A nanobody against a bacterial YqgF/RNase H-like domain-containing protein

An arginine on a helix, set among acidic and hydrophobic neighbours, marked the binding site on the target, a bacterial YqgF/RNase H-like domain-containing protein. All structures and binding outcomes described here came from computation, and none was measured.

Target sequence: MMRILAIDPGREKCGVVAAEDLVILERAVVPIAGMPSILREWGRRHGVTQVVLGDRTGREEVRKQLAIELPGIPVALTREAGTSLLARRRYFADHPPRGWRRLLPLSMQVPPRPYDDYAAAIILEGFLERRR

Starting nanobody sequence: EVQLQASGGGFVQPGGSLRLSCAASGATFNIYVMGWFRQAPGKEREFVSAISSRSGGRHYYADSVKGRFTISRDNSKNTVYLQMNSLRAEDTATYYCAWGTFLYTRGDLNYWGQGTQVTVSS

The two are predicted to dock like this:
Amino acid sequence: MMRILAIDPGREKCGVVAAEDLVILERAVVPIAGMPSILREWGRRHGVTQVVLGDRTGREEVRKQLAIELPGIPVALTREAGTSLLARRRYFADHPPRGWRRLLPLSMQVPPRPYDDYAAAIILEGFLERRR
Amino acid sequence: EVQLQASGGGFVQPGGSLRLSCAASGATFNIYVMGWFRQAPGKEREFVSAISSRSGGRHYYADSVKGRFTISRDNSKNTVYLQMNSLRAEDTATYYCAWGTFLYTRGDLNYWGQGTQVTVSS
Repeated sequence: MMRILAIDPGREKCGVVAAEDLVILERAVVPIAGMPSILREWGRRHGVTQVVLGDRTGREEVRKQLAIELPGIPVALTREAGTSLLARRRYFADHPPRGWRRLLPLSMQVPPRPYDDYAAAIILEGFLERRR
Repeated sequence: EVQLQASGGGFVQPGGSLRLSCAASGATFNIYVMGWFRQAPGKEREFVSAISSRSGGRHYYADSVKGRFTISRDNSKNTVYLQMNSLRAEDTATYYCAWGTFLYTRGDLNYWGQGTQVTVSS
């Protein structure tokens, strides 16, 4: 079993998913300043053996933090096209529009909160797909 | 609302085979992952297998069943199958199908069908 930490590294906040293979253990959207604590705590809590890191603008900062907080844990770098669009669609599948907004196309709607955690989950899926 | 119906359980001798099915009905637009969990008496529920509708329809297996179980999907019927071969006594459990945009260890975040009993005994 692989214990994976998947990260969508935004400039101001990151999506973070901890998983055992495909099954999600925990997910969050975390400010970049809070990432060292999350890496240390979730790395220990979930026994992380593999990190998957997306290719957004916060990548290098998170990569430095990973070297400090999770030394020796392999980091796979990924380029996942369309992750934001896919994450948005899955967000709305979990949180369907309500009331009069049901009459509008989803392309015209904006999620009421950040969904970087959904993007991190898509990154996880892409990594697992490439491995088999 | 999506409803799942699991079937195909039964009593079988060690080394035997069973095929479970899980059919989804209702609004299916939010089914991205379908899969199987099992729970033996006195044990925590554990992941068995899943199939994702994402690119390529990827198949996932717990190490304990890899090579013996095969998951498949019939998209025309929104049905997922679990072919269980070379069954062992430790495979005895109630098998549950689950679905969602993702699958979670926290069972309250998944959608569940009713369980079907699989009993492997000589």

Numbering ran sequentially along each chain, not by an antibody scheme. The arginine, target R90, touched binder Y32 in CDR1 and T101 and F102 in CDR3. Further along CDR3, the backbones of L103 and T105 hydrogen-bonded to a target strand at I24. In CDR2, binder R54 formed salt bridges with target E80, E125 and E129. Each variant was made from the running best, initially this design, and all changes were in the binder.

(1) Introduced together, Y32N and R54K compromised the predicted affinity. Binder Y32 had rested against target R90, while R54 had engaged the target's glutamates. The variant could not be placed reliably. Asparagine lacks the ring, and lysine keeps the charge without arginine's broad hydrogen-bonding group, so either change could have been responsible.

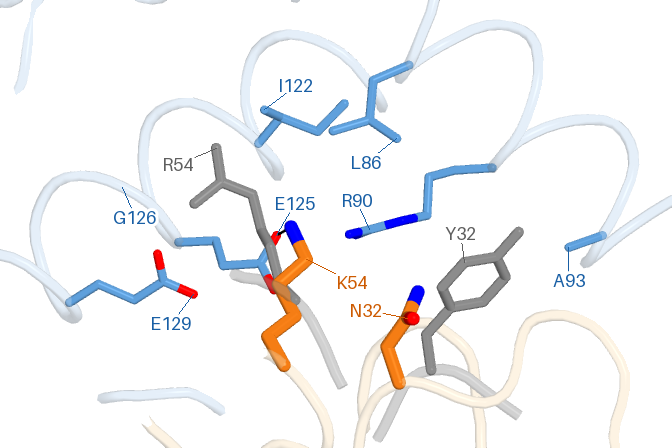
R54K and Y32N near target R90, A93, E125 and E129, with old side chains in gray, new ones in orange and target residues in blue. Dashes in these pictures mark polar contacts in a single prediction; the text counts only contacts that most of the models share.

(2) The computed outcome for Y32E, T101G and Y104D, relative to the running best, was a large loss. The changes removed the ring on target R90, the threonine side chain beside target A93 and D94, and the tyrosine that met target I24 and R27. No dependable binding arrangement emerged, and the effects of lost packing and added negative charge could not be separated.

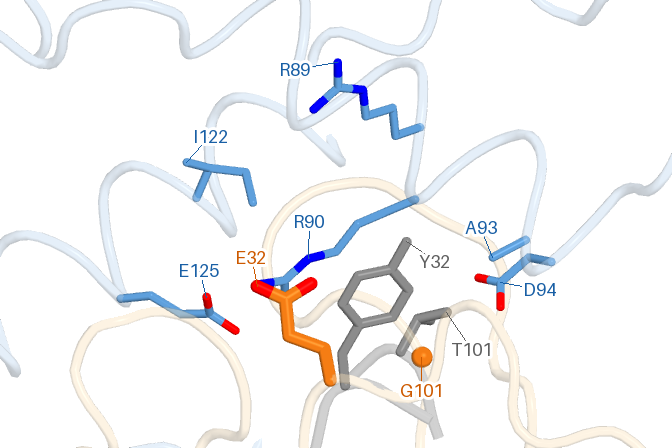
T101G and Y32E, overlaid on the earlier design's pose, near target R90, A93 and D94.

(3) Under F29E, Y32H and S55T, the modelled interface became neither clearly stronger nor weaker. Binder position 29 had no lasting contact before or after, and position 55 in CDR2 still only grazed target E129. H32 gave up the packing on target R90, and framework Y60 lost target L128, suggesting that those contacts were dispensable here.

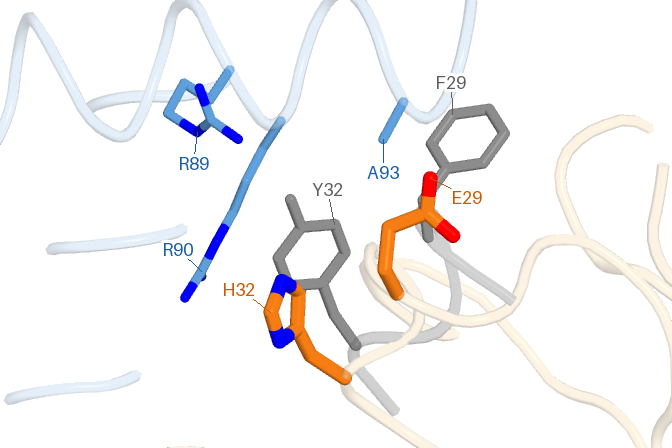
Y32H and F29E, shown with target R89, R90 and A93.

(4) For the variant carrying R58V, L103D and Y104N, binding was predicted to deteriorate. R58 in CDR2 had lain against target E129 and R132 and hydrogen-bonded to their backbones, while binder L103 and Y104 had lined the target strand at I24. The new geometry was uncertain, and with both loops altered no single change could be blamed.

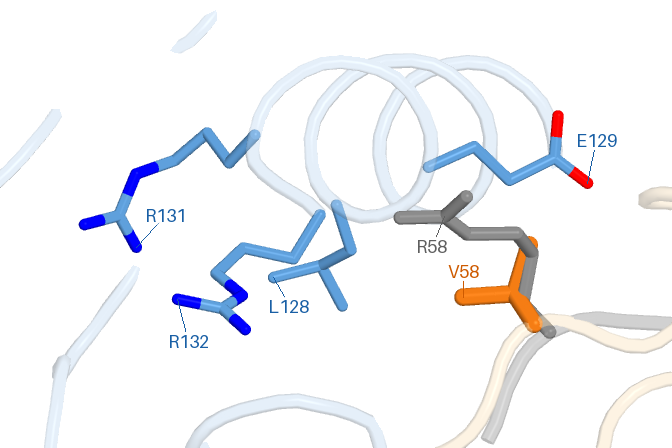
R58V, overlaid on the earlier design's pose, near target L128, E129, R131 and R132.

(5) What I31L, V33A and T105G produced in the model was essentially unaltered binding. The CDR1 positions, 31 and 33, had offered little contact to begin with. G105 lost the packing on target L25 but kept the backbone hydrogen bond to target I24, which needs no side chain. Target R90 lost binder Y32 but gained a hydrogen bond from S53 and packing from T101, possibly in compensation.

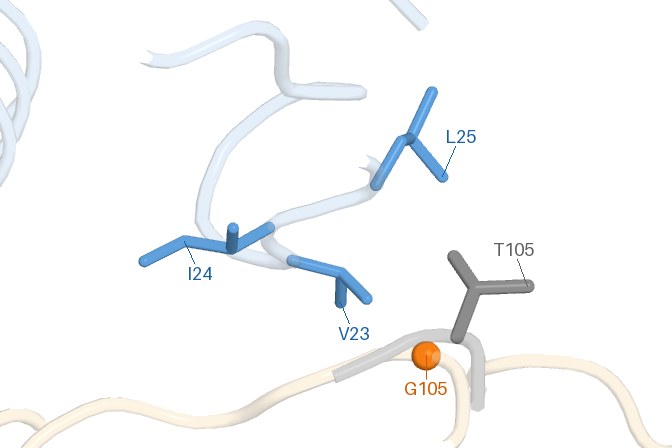
T105G beside target V23, I24 and L25.

(6) By the model's reckoning, the variant with R58F and F102P was a far weaker binder than the running best. Binder F102 had nestled among target I24, R90, Y118, A121 and E125, linking strand and helices. Proline could hardly fill that space, and phenylalanine at 58 could not reproduce arginine's hydrogen bonds to the target's C-terminal backbone. Both explanations remained inferences, as no convincing complex was obtained.

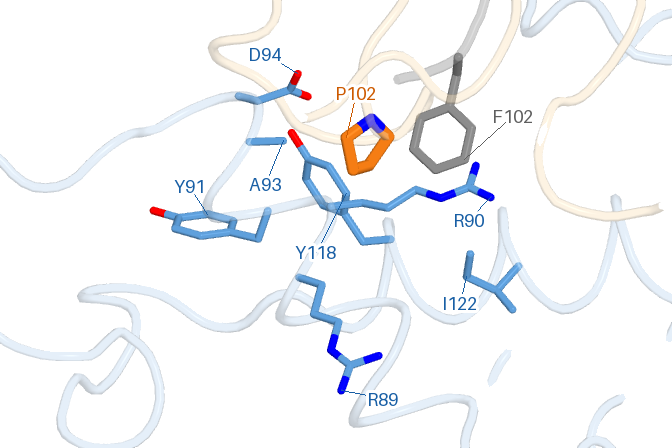
F102P, overlaid on the earlier design's pose, near target R90, D94, Y118 and I122.

(7) Introduced into the binder, F29L and F102Y severely compromised the expected affinity. Binder F29 had made no stable contact, so suspicion fell on position 102, where an added hydroxyl might not have suited a snug, largely nonpolar pocket. However, the variant's placement was unresolved, and an effect of F29L on the shape of CDR1 was not excluded.

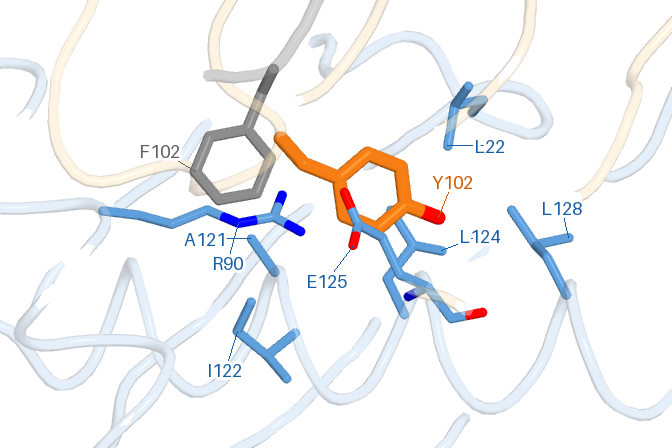
F102Y, overlaid on the earlier design's pose, near target R90, A121, I122 and E125.

(8) Against the running best, the predicted outcome for R54G and F102K was a heavy loss. Glycine removed the side chain that paired with the target's glutamates, and lysine put a positive charge where a ring had lain against target R90 and Y118. Either could have been costly, and the model offered no trustworthy structure to distinguish them.

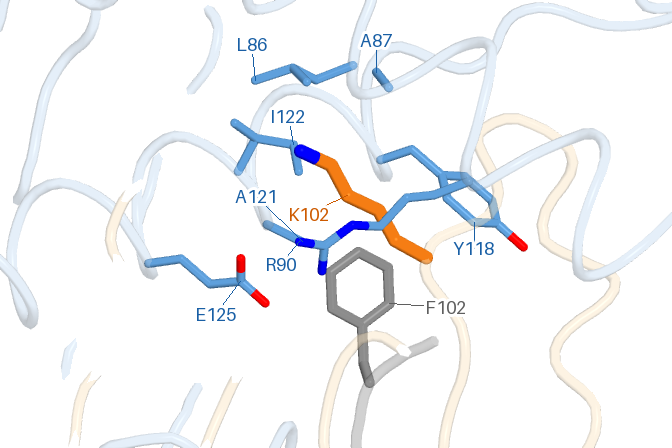
F102K, overlaid on the earlier design's pose, near target R90, Y118, A121 and E125.

(9) Under Y104L alone, the computed interface became much weaker. The tyrosine had leaned on target I24 and hydrogen-bonded to target R27, whereas the leucine variant had no well-defined binding mode. Hydrophobic bulk was apparently insufficient at this CDR3 position, which seemed to need a flat ring, a polar group or both.

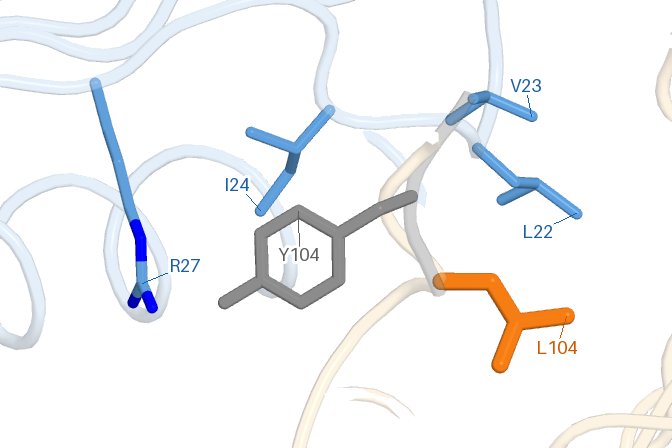
Y104L near target V23, I24 and R27.

(10) For the variant with F102W and L103V, modelled binding deteriorated sharply. Tryptophan may have been too large for the space by target Y118 and A121. Binder L103 had bonded to target I24 through its backbone, which valine could in principle also do, but without a reliable complex neither change could be cleared.

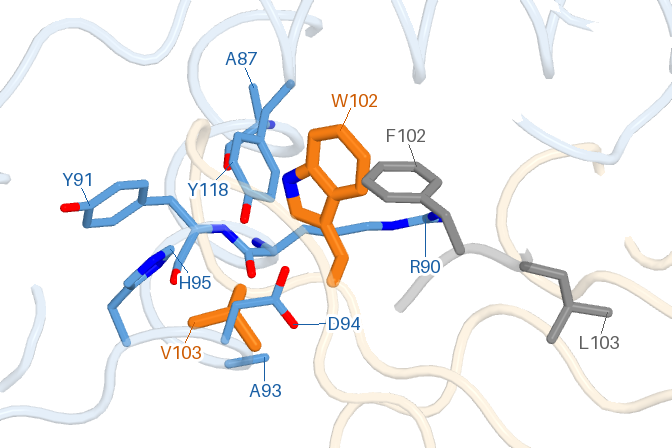
F102W and L103V, overlaid on the earlier design's pose, near target R90, D94 and Y118.

(11) What Y32D produced was far weaker predicted binding. The ring that had covered target R90 was gone, and no credible arrangement showed aspartate pairing with that arginine. Since variants 3 and 5 had shed the same packing without evident cost, the likelier problem was the carboxylate itself, perhaps disfavored by acidic target residues such as D94.

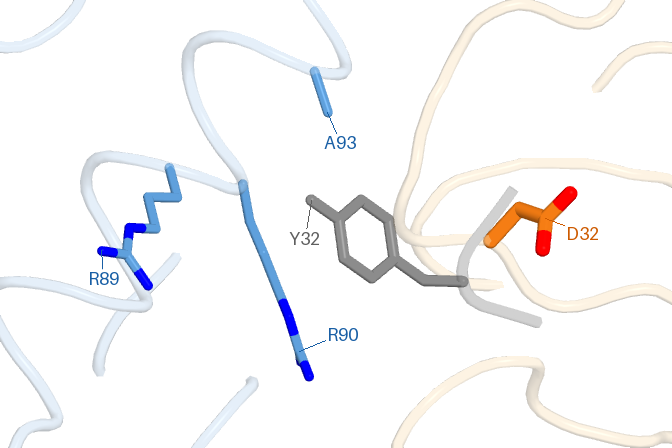
Y32D near target R89, R90 and A93.

(12) By the model's reckoning, the Y104H variant was a stronger binder than the running best, and the change was carried forward. Like tyrosine, histidine lay against target I24 and hydrogen-bonded to target R27. This fitted a preference for a polar aromatic ring, although the unchanged contacts did not explain the gain.

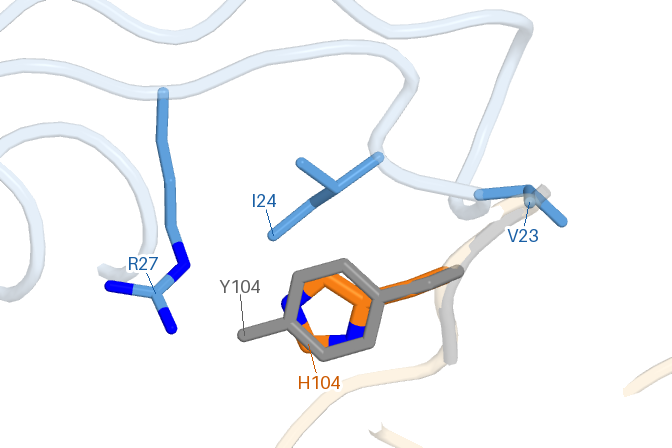
Y104H beside target V23, I24 and R27.

(13) Introduced into the new running best, R54Y and H104P greatly reduced the computed affinity. Tyrosine could not replace the salt bridges from binder R54 to target E80 and E129. Proline removed the ring that met target I24 and R27 and may also have distorted CDR3. The variant's position on the target was left in doubt.

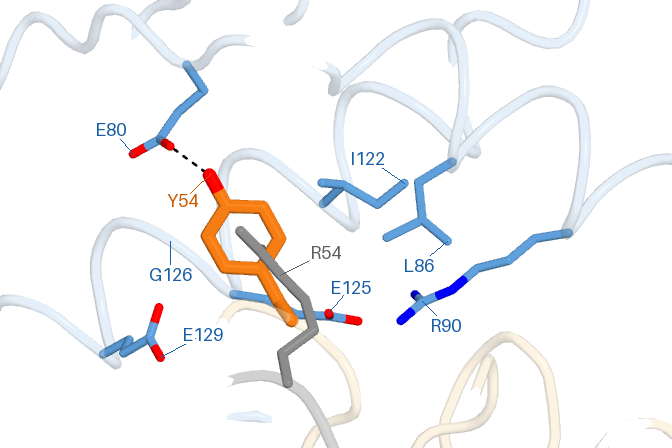
R54Y near target E80, R90, E125 and E129.

(14) The modelled outcome for H59G and T105V, compared with the running best, was a gain, and both were kept. V105 retained the backbone bond to target I24 and the contact with target L25, a leucine that plausibly suited a wholly nonpolar neighbour. Position 59 in CDR2 had no persistent contact, but adjacent binder Y60 now reached target D21 and the backbone of L128, and framework F47 met target M1. Binder R58 lost its packing on target E129. Either change might have driven the improvement.

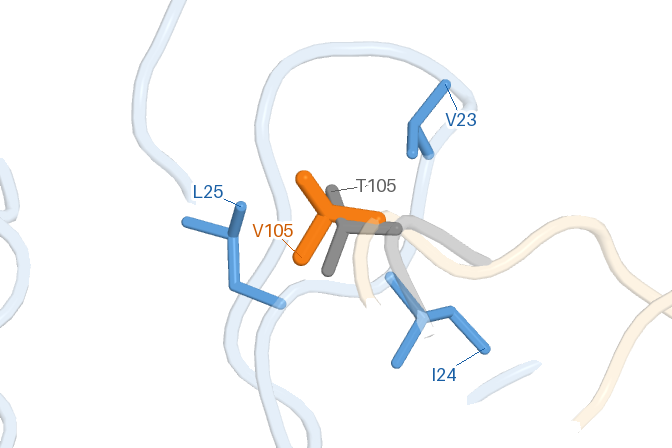
T105V beside target V23, I24 and L25.

(15) Under R54G alone, the predicted interface became far weaker. In the running best, the arginine had formed a salt bridge with target E80 and rested on target E125, and glycine did neither. Binder F102 also lost target E125. New contacts from binder I31, S52 and S53 did not compensate, which pointed to the long, positive side chain as an anchor in this acidic patch.

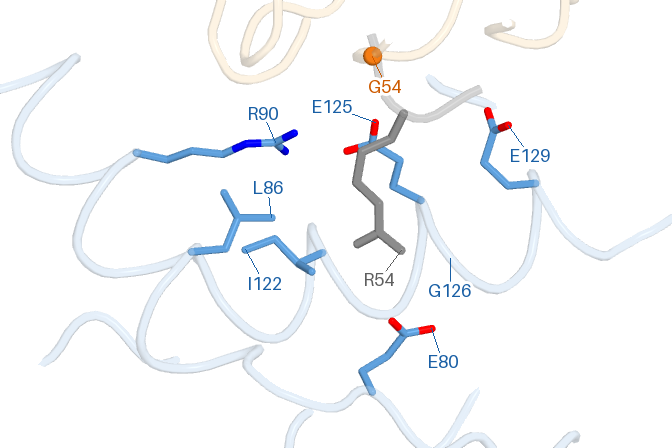
R54G near target E80, E125 and E129.

(16) For the variant combining H104Y, V105P and D108N, binding was predicted to improve, and it became the running best. The restored tyrosine hydrogen-bonded to target R27, a bond that H104 had by then lost. P105 sat against target V23, giving up the contact with L25 and the backbone bond to I24, consistent with proline's lack of an amide hydrogen. N108, like the aspartate before it, made no sustained contact. A stiffer CDR3 or one less negative charge may have helped, but the changes were not isolated.

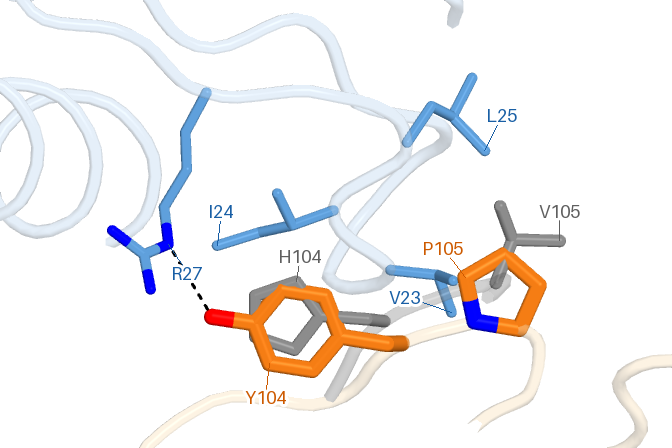
H104Y and V105P beside target V23, I24, L25 and R27.

(17) What P105T and N108D produced, by restoring the starting residues, was weaker computed binding. T105 only brushed target V23, and D108 formed no stable contact. Binder Y32 and F102 both slipped off target R90, while I31 gained contacts along that helix. The result supported a contribution from P105, N108 or both, without separating them.

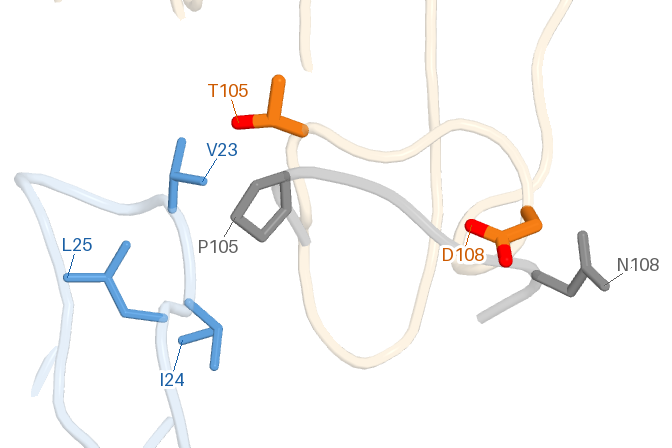
P105T and N108D, shown with target V23, I24 and L25.

The best design overall was variant 16, which had a confidently modelled interface and was predicted to bind far better than the start. It differed from the start by H59G, T105P and D108N, position 104 having returned to tyrosine.

Final nanobody sequence: EVQLQASGGGFVQPGGSLRLSCAASGATFNIYVMGWFRQAPGKEREFVSAISSRSGGRGYYADSVKGRFTISRDNSKNTVYLQMNSLRAEDTATYYCAWGTFLYPRGNLNYWGQGTQVTVSS

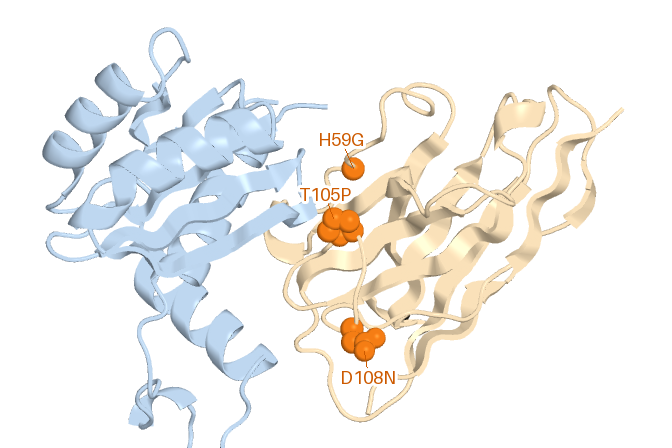
The whole final complex, with the target in pale blue, the binder in pale orange and the side chains that differ from the start as orange spheres.

Taken together, the predictions favored a binder with arginine at 54 facing target E80, phenylalanine at 102 among target I24, R90, Y118 and A121, and tyrosine or histidine at 104 beside target I24 and R27. Supporting contacts came from binder T101 at target R90 and D94, the L103 backbone at target I24, and R58 and Y60 near the target's C-terminus. Gains accompanied a nonpolar valine or proline at 105 along the target strand, though only together with other changes, including G59 and N108. The predictions most directly disfavored aspartate at 32, glycine at 54 and leucine at 104. Every variant that replaced F102 also fared far worse, even with another aromatic ring, although each carried a second change.